# Reading an antibody interface on a nematode Sushi domain protein

The surface covered by this antibody was a patch of short strands and the loops beside them, on a Sushi domain-containing protein from Strongyloidea. The strands offered threonines, an arginine, a glutamine and some hydrophobic side chains, while the loops added prolines, glycines and further exposed nonpolar residues. Nothing here was tested at the bench: the structures and all effects on binding were computed.

Target sequence, possibly one domain of the full protein: MWCPSIYSDDCNGSMPAICATSAQAAATVTSTGMNCRLTWTCPIGTSAYYYTGMNSTATPYPGDFAQCFMPPNNNWYLPDGTTEITAVACQTAPIPFAIVVVPVPP

Starting antibody Fv: VH: EVQLQESGAELMKPGASVKISCKATGYTFTKYNMEWIKQRPGHSLEWIGEILPYNGDAYYNEKVKGKVTFTADASSNTAYMQLSSLTSEDSAVYYCARSRDEIDYWGQGTTLTVSS VL: DIELTQSPATLSVTPGDSVSLSCRASQSISTFVHWYQQKSHESPRLLIKYASTRISGIPSRFSGSGSGTDFTLSINSVETEDFGVYFCQQDDTVPWTFGGGTKLDIK

Structure prediction before any mutation:
Amino acid sequence: MWCPSIYSDDCNGSMPAICATSAQAAATVTSTGMNCRLTWTCPIGTSAYYYTGMNSTATPYPGDFAQCFMPPNNNWYLPDGTTEITAVACQTAPIPFAIVVVPVPP
Amino acid sequence: EVQLQESGAELMKPGASVKISCKATGYTFTKYNMEWIKQRPGHSLEWIGEILPYNGDAYYNEKVKGKVTFTADASSNTAYMQLSSLTSEDSAVYYCARSRDEIDYWGQGTTLTVSS
Amino acid sequence: DIELTQSPATLSVTPGDSVSLSCRASQSISTFVHWYQQKSHESPRLLIKYASTRISGIPSRFSGSGSGTDFTLSINSVETEDFGVYFCQQDDTVPWTFGGGTKLDIK
């Protein structure tokens, strides 16, 4: 397969409350002609998010598949065919960084 | 501007071969697939197959296996479709069309008439 | 091969009418269907990709919907320039196939 799956079993390290594995989301790469598509079915309580790099923020997925083209365009893209992505995961919304303020005793 | 310019109409006899050209301008030829589509009057459009000009790989509809050959010349930005052993069933308009995923731009069509 | 059945075959309307054109697949193709318009003596023009995404430059009166096996192209308030033949096409499974078309005629 010229485009290995980019479904992330660990939600790109973002640590959401629920992170579905590829098996739980039935994530599947198929080919159509010379291109590949990644499809999934997010478990109840999750929705799809995408990432654009190792340190990127999860963004709600606009659609229900990702696509990968033959060389030289053999990266993964949103359904628009132009926005390059590096990971997809079925998850809950990422928990924003929380600052825990510990009160100082008088 | 994306443009696909096909070669002119062809009048051919049964048993002959023909080569239709499709010259691409306005985009990077090797970054897109080229599709070939047949349109006969009174029939649905028929996908013949595709070629990837980047490396010359081709994928053919099984219904046309052995009849059709795709080639591409990256130096002239031109894709070609050759049809062999022509019969009256090959009389149609043939389109080249660009795709990366969906088919988005079509050539003007090449009319092929095969008659005795 | 996946068969796409379009109905009706011909639809006669007056400019200003709103219409819906049907495309039914012989098996589920998710949203992997595209809609084209072909006017007389012209090549096809892409209108809608992936069932519902309108192509840039296509008037907002065109919309698409559906998933699985049943897909609809809607034209709100048909204009005289809209008459022609409309095709659905699937690229879920090779060989890629087209519907037989719906001809939109002036009444």
């Amino acid at each position: 397969m010229w485009c290995p799956s980019i479904y992330s079993d660990d939600c790109n390290g973002s640590m959401p409350a629920i992170c579905a594995t590829s098996a739980q989301a039935a994530a599947t790469v198929t080919s159509t002609g010379m291109n590949c598509r990644l499809t999934w079915t997010c478990p109840i309580g999750t929705s799809a998010y995408y990432y654009t790099g190792m340190n990127s923020t999860a963004t709600p997925y606009p659609g229900d598949f990702a696509q990968c083209f033959m060389p030289p365009n053999n990266n993964w893209y949103l359904p628009d065919g132009t926005t390059e992505i590096t990971a997809v995961a079925c998850q809950t919304a990422p928990i924003p960084f929380a600052i825990v303020v510990v009160p100082v005793p008088p | 501007e994306v443009q696909l310019q096909e070669s002119g109409a062809e009048l051919m006899k049964p048993g002959a071969s023909v080569k239709i050209s499709c010259k691409a301008t306005g985009y990077t030829f090797t970054k897109y697939n080229m599709e070939w589509i047949k349109q006969r009057p009174g029939h649905s459009l028929e996908w013949i197959g595709e070629i990837l000009p980047y490396n010359g790989d081709a994928y053919y509809n099984e219904k046309v296996k052995g009849k059709v050959t795709f080639t591409a010349d990256a130096s002239s930005n031109t894709a070609y479709m050759q049809l062999s052993s022509l019969t009256s069933e090959d009389s149609a308009v043939y389109y080249c069309a660009r795709s990366r995923d969906e088919i988005d731009y079509w050539g003007q069509g090449t009319t092929l008439t095969v008659s005795s | 091969d996946i068969e796409l059945t379009q109905s009706p075959a011909t639809l006669s309307v007056t400019p200003g009418d709103s219409v819906s054109l049907s495309c039914r697949a012989s098996q589920s193709i998710s949203t992997f269907v595209h809609w084209y318009q072909q006017k007389s003596h012209e090549s096809p023009r892409l209108l809608i990709k992936y069932a519902s995404t309108r192509i840039s430059g296509i008037p907002s009166r065109f919309s698409g919907s559906g998933s699985g096996t049943d897909f609809t192209l809607s034209i709100n308030s048909v204009e005289t320039e809209d008459f022609g033949v409309y095709f659905c096409q699937q690229d879920d499974t090779v060989p890629w196939t087209f519907g037989g078309g719906t001809k939109l005629d002036i009444k």

Heavy-chain residues carry the prefix H:, light-chain residues carry L:, and target residues have no prefix. Numbering runs sequentially along each chain and follows no antibody scheme. A script chose the changes, and each mutant was built from and compared with the best design up to that point, called the working design.

## 1. L:F32H

L:Phe32, in CDR-L1, lay against Arg37, Thr39 and Phe65. Replacing it with histidine was predicted to weaken binding sharply.

The mutant could not be placed reliably on the target. Histidine keeps a flat ring but is smaller and more polar, so it probably made a poorer partner for Phe65 and the nonpolar parts of Arg37 and Thr39. The starting design was kept.

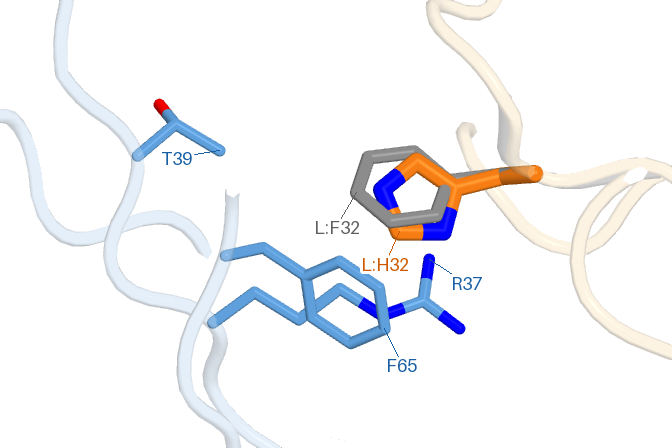
L:F32H laid onto the earlier pose beside Arg37, Thr39 and Phe65, with the old side chain in gray, the new one in orange and target residues in blue. In every panel, a dashed line is a polar contact in that particular model; the text counts only contacts that most of the models share.

## 2. H:R100G and L:Y50R

H:Arg100, in CDR-H3, rested on Phe69 and Asn73 and hydrogen-bonded to Tyr77 and the backbone of Gly81, while its own backbone bonded to Asn35. L:Tyr50, in CDR-L2, touched Phe65 and formed a hydrogen bond with Gln67. With glycine and arginine in their respective places, the mutant ranked far worse.

No dependable binding position emerged. Glycine leaves nothing to cover Phe69, and the new arginine may have brought unwelcome positive charge toward Arg37, but the two effects could not be separated.

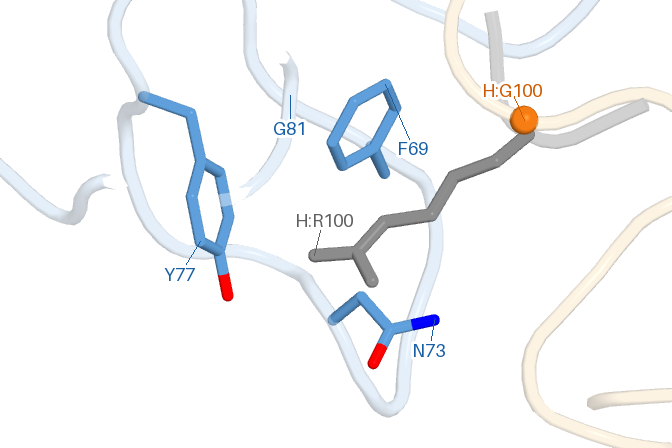
H:R100G superimposed on the earlier pose, with Phe69, Asn73, Tyr77 and Gly81.

## 3. L:F32E and L:D92E

Glutamate replaced both L:Phe32, the ring against Arg37, Thr39 and Phe65, and L:Asp92, a CDR-L3 residue that only grazed Thr32 and Arg37. The result was a large predicted loss.

The complex was too uncertain to read contacts from. An acid near Arg37 might seem attractive, but it offers little to Phe65. Losing the ring was the likelier cause, although the second change was not tested alone.

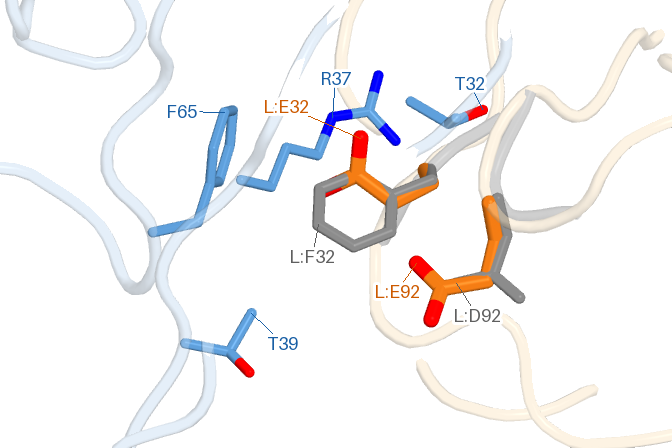
L:F32E and L:D92E overlaid on the earlier pose, near Thr32, Arg37, Thr39 and Phe65.

## 4. H:E50D

H:Glu50, in CDR-H2, touched Met34 and hydrogen-bonded to its backbone. Shortening it to aspartate was predicted to impair binding.

H:Asp50 still touched Met34 but lost the hydrogen bond. Other bonds went too: H:Arg100 to Tyr77, and both L:Trp96 and the L:Asp91 backbone to Thr32. The charge was unchanged, so the shorter reach probably mattered, perhaps by letting the interface shift. Glutamate stayed.

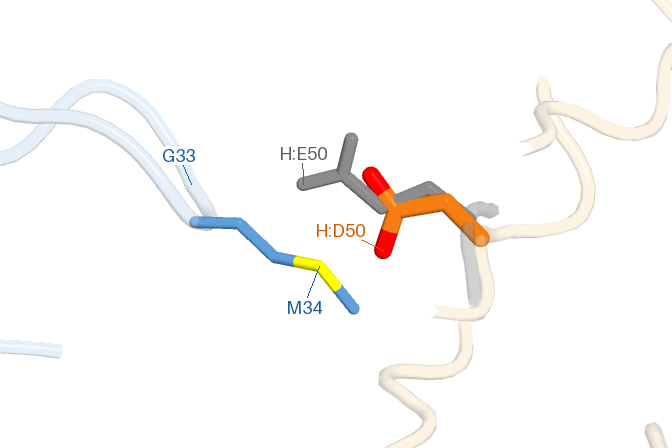
H:E50D next to Gly33 and Met34.

## 5. H:E50D and L:F32I

This mutant combined aspartate at H:Glu50, the partner of Met34, with isoleucine at L:Phe32, the neighbor of Arg37, Thr39 and Phe65. It ranked far worse than the working design.

Its position on the target was left unresolved. Because H:E50D alone had done less damage, isoleucine appeared to add a cost of its own. A branched hydrophobic side chain may not substitute for a broad, flat ring here.

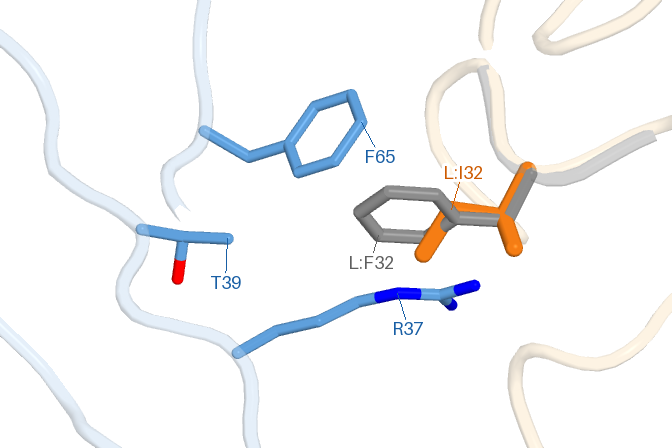
L:F32I set onto the earlier pose, alongside Arg37, Thr39 and Phe65.

## 6. H:R100L

Leucine replaced H:Arg100, which had contacted Phe69, Asn73, Tyr77 and Gly81 and bonded to Asn35 through its backbone. The change was predicted to be harmless, with no clear gain.

H:Leu100 kept the Asn35 bond and the contact with Phe69 but gave up the rest. This suggested that covering Phe69 mattered more than the arginine's charge or its side-chain hydrogen bonds. The working design retained arginine.

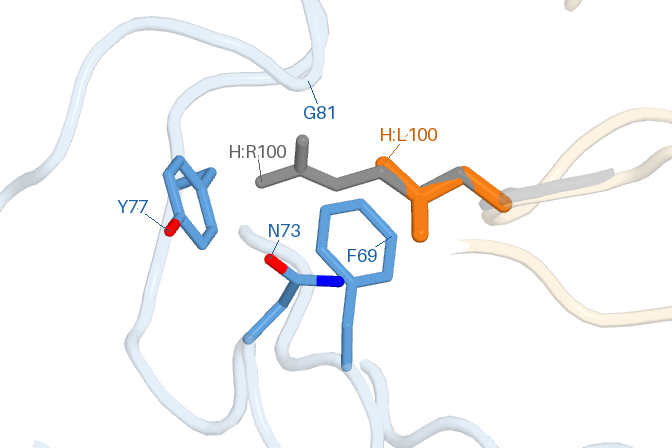
H:R100L with Phe69, Asn73, Tyr77 and Gly81.

## 7. H:Y54I and L:F32S

H:Tyr54, in CDR-H2, sat against Pro71 and Pro72, and L:Phe32 covered Arg37, Thr39 and Phe65. Exchanging them for isoleucine and serine, respectively, was predicted to be very harmful.

No trustworthy arrangement of the complex was found. Aromatic rings often stack well on prolines, so H:Y54I may have contributed. However, earlier results at L:Phe32 suggested that tiny, polar serine could explain the loss by itself.

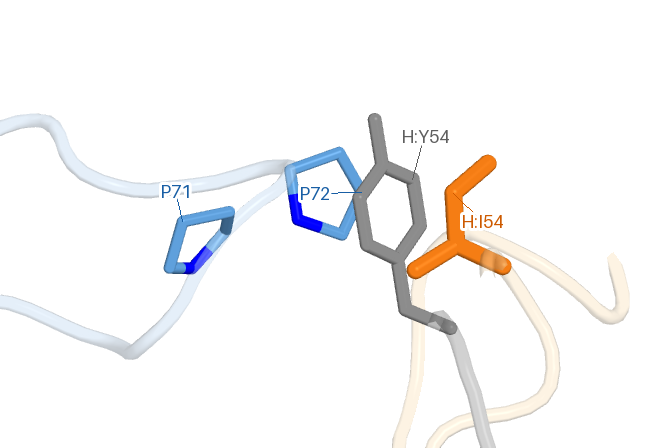
H:Y54I beside Pro71 and Pro72.

## 8. H:L52N

H:Leu52, in CDR-H2, nestled against Met34 and Met70. Asparagine in its place was predicted to strengthen binding.

H:Asn52 still touched Met34 and added a hydrogen bond to the backbone of Pro71. Asparagine is close to leucine in size, and its amide can donate to an exposed backbone carbonyl, which probably explained the gain in this otherwise greasy spot. The mutant became the working design.

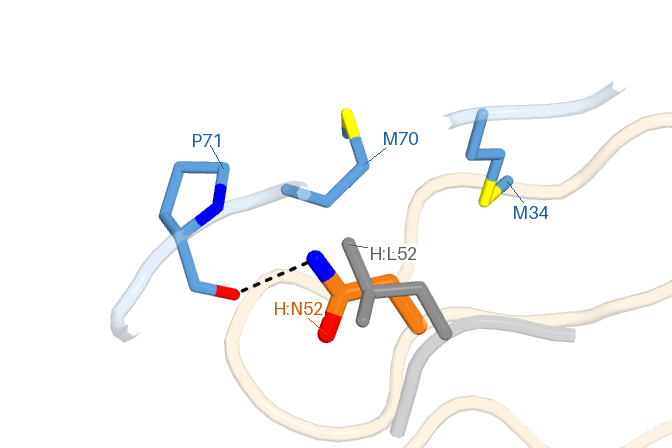
H:L52N among Met34, Met70 and Pro71.

## 9. L:S30K and L:V94T

L:Ser30, in CDR-L1, had no lasting contact with the target, and L:Val94, in CDR-L3, now only brushed Thr32 and Gly33. With lysine at the first position and threonine at the second, the mutant ranked better.

L:Lys30 reached Thr39 and L:Thr94 settled against Thr32, although H:Asp101 lost a hydrogen bond to Gln67. The longer lysine and the more polar threonine may each have suited these threonine-bearing strands, but neither could be credited alone. Both were carried forward.

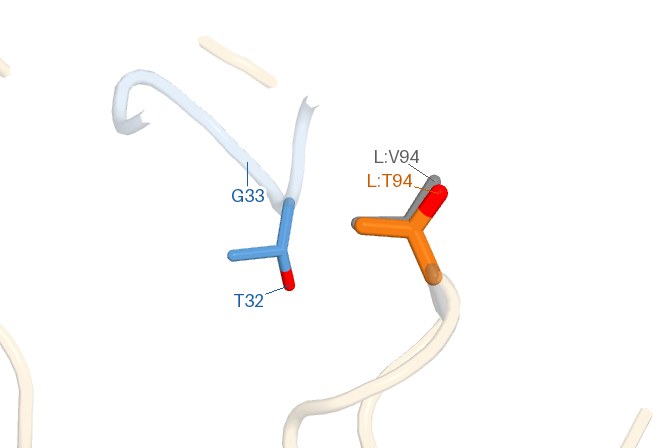
L:V94T near Thr32 and Gly33.

## 10. H:N52R and H:D101K

In the working design, H:Asn52 touched Met34 and Met70 and bonded to the Pro71 backbone. H:Asp101, in CDR-H3, lay against Gln67 and Phe69 and formed a salt bridge with Arg37. Switching them to arginine and lysine, respectively, brought a steep predicted loss.

The antibody no longer had a well-defined position. Arginine may have been too large for the space by the methionines, and lysine may have been repelled by Arg37. Either could have been responsible, and neither was kept.

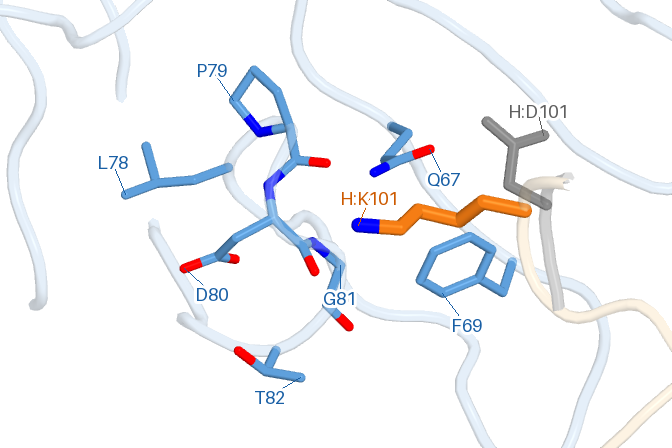
H:D101K laid over the earlier pose, with Gln67, Phe69 and the stretch from Leu78 to Thr82.

## 11. H:R100D and L:F32Y

Aspartate replaced H:Arg100, which rested on Phe69 and Asn73 and bonded to Asn35 through its backbone. Tyrosine replaced L:Phe32, still against Arg37, Thr39 and Phe65. Together they were predicted to weaken binding.

H:Asp100 retained only the backbone bond. L:Tyr32 kept Arg37 and Phe65 but lost Thr39, and L:Trp96 gained a contact with Gly33. Uncovering Phe69 was a plausible cause, though the tyrosine may have shared the blame. Unlike the earlier L:Phe32 mutants, this one still had a readable interface.

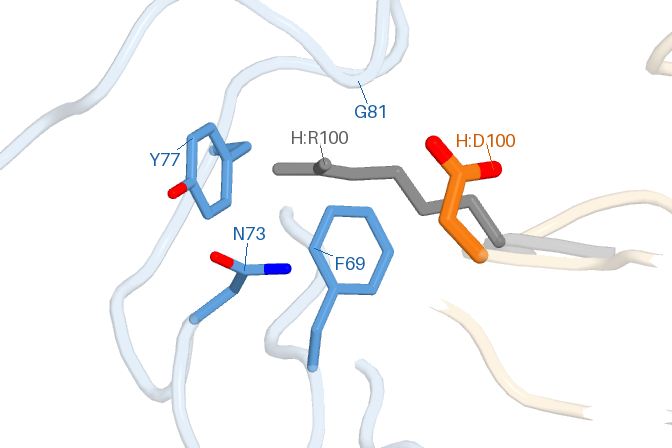
H:R100D shown with Phe69, Asn73, Tyr77 and Gly81.

## 12. L:T31S and L:T93I

L:Thr31, in CDR-L1, made glancing contact with Asp64, as L:Thr93, in CDR-L3, did with Thr32. Changing them to serine and isoleucine, respectively, left the ranking essentially unchanged.

L:Ser31 skimmed Asp64 and Phe65, and L:Ile93 remained just within reach of Thr32. Both positions were probably too peripheral to matter much, and the threonines stayed.

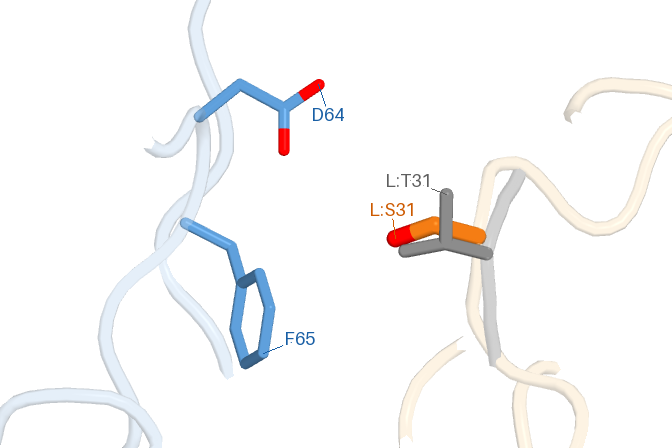
L:T31S close to Asp64 and Phe65.

## 13. H:N33L and L:Y50M

H:Asn33, in CDR-H1, touched Met70, while L:Tyr50 lay on Phe65 and bonded to Gln67. Leucine at the former and methionine at the latter were together predicted to be neutral.

H:Leu33 contacted Met34 instead. L:Met50 kept Phe65 but lost the Gln67 bond, and the salt bridge from H:Asp101 to Arg37 disappeared. Those polar contacts may have been dispensable, or new hydrophobic contact may have offset their loss. The working design did not change.

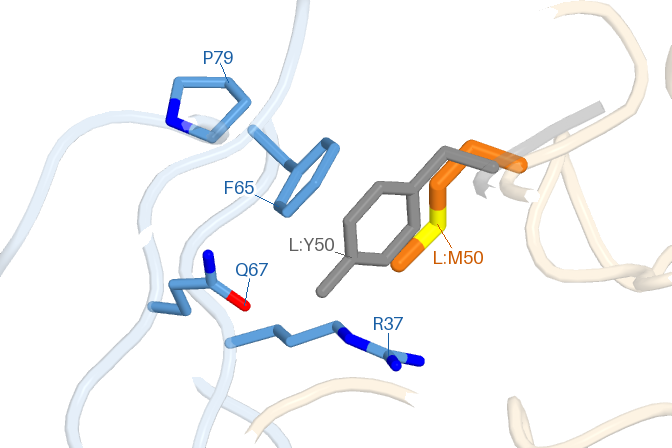
L:Y50M surrounded by Arg37, Phe65, Gln67 and Pro79.

## 14. H:E50W

Tryptophan took the place of H:Glu50, which touched Met34 and bonded to its backbone. This mutant ranked about level with the working design.

H:Trp50 lost the bond but lay against both Met34 and Met70. H:Asn33 and L:Trp96 gained contact with Met34, while H:Asn52 lost it, H:Tyr59 left Gly33 and H:Asp101 left Gln67. The large ring probably repaid the missing bond with nonpolar contact, which aspartate could not do. Glutamate was retained.

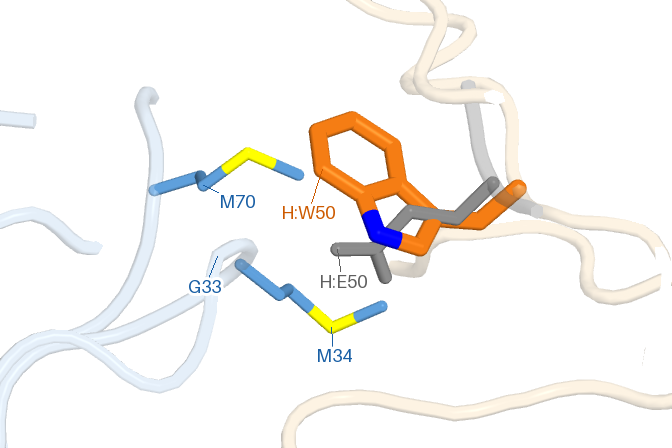
H:E50W with Gly33, Met34 and Met70.

## 15. H:S99G and H:D101A

In CDR-H3, H:Ser99 had no persistent target contact, whereas H:Asp101 touched Gln67 and Phe69 and paired with Arg37. Trimming them to glycine and alanine, respectively, was predicted to improve binding.

H:Gly99 stayed clear of the target, and H:Ala101 only lightly touched Asn35, Arg37, Gln67 and Phe69. The salt bridge was gone, as was the backbone bond from H:Arg100 to Asn35, so the contacts did not explain the gain. The loop may have relaxed, or avoided the cost of burying a charge. Both changes were kept, with their separate contributions unknown.

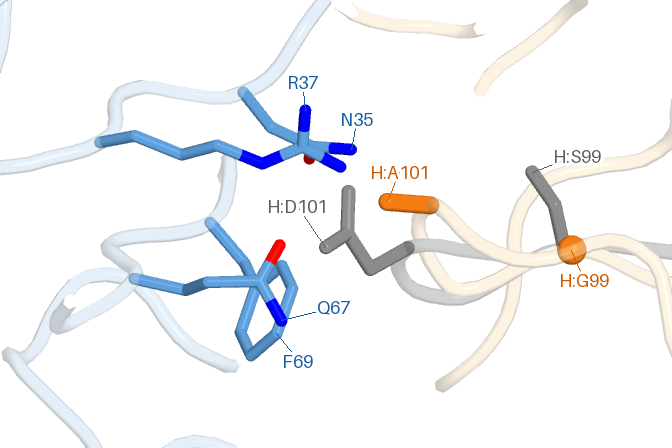
H:D101A and H:S99G near Asn35, Arg37, Gln67 and Phe69.

## What this target wants from a binder

Mutant 15 was the best design overall. It carried H:L52N, H:S99G, H:D101A, L:S30K and L:V94T, ranked far better than the start, and had a confidently predicted interface.

Final sequence: VH: EVQLQESGAELMKPGASVKISCKATGYTFTKYNMEWIKQRPGHSLEWIGEINPYNGDAYYNEKVKGKVTFTADASSNTAYMQLSSLTSEDSAVYYCARGRAEIDYWGQGTTLTVSS VL: DIELTQSPATLSVTPGDSVSLSCRASQSIKTFVHWYQQKSHESPRLLIKYASTRISGIPSRFSGSGSGTDFTLSINSVETEDFGVYFCQQDDTTPWTFGGGTKLDIK

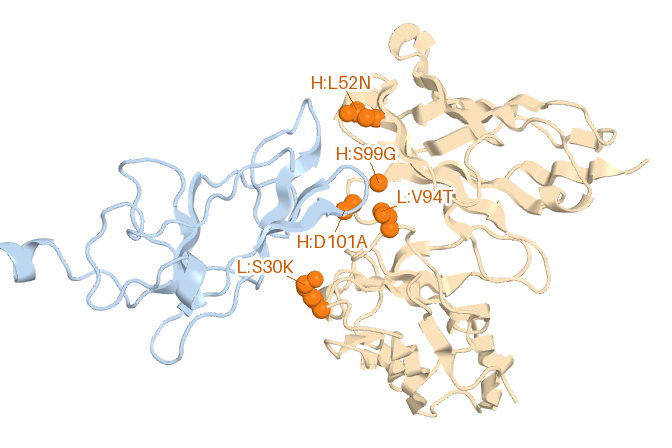
The whole final complex, with the target in pale blue, the antibody in pale orange and side chains that differ from the start as orange spheres.

On the light chain, the predictions favored phenylalanine at L:32 against Arg37, Thr39 and Phe65. Histidine there was very harmful on its own, and every other replacement came in a mutant that ranked worse. L:Tyr50 covered Phe65, where methionine was tolerated in a pair. L:Asp91 held Arg37 and Thr32, and L:Trp96 bonded to Thr32, though neither was varied. L:Lys30 and L:Thr94 were favored together, but their contacts were not among the main ones in the final complex.

On the heavy chain, the predictions favored a compact hydrogen-bond donor at H:52 for the Pro71 backbone. H:50 needed enough reach or bulk to engage Met34, as glutamate and tryptophan had and aspartate lacked. H:100 did best with a side chain able to cover Phe69, either arginine or leucine, flanked by small residues at H:99 and H:101. H:Tyr54 on the two prolines, H:Tyr59 on Gly33 and Met34, and the H:Lys31 backbone bond to Asn73 completed the interface, although none was tested in isolation.

The predictions argued most clearly against losing the L:Phe32 ring or shortening H:Glu50. Less certainly, because these changes came in pairs, they disfavored glycine or aspartate at H:100 and long, positive side chains at H:52, H:101 and L:50.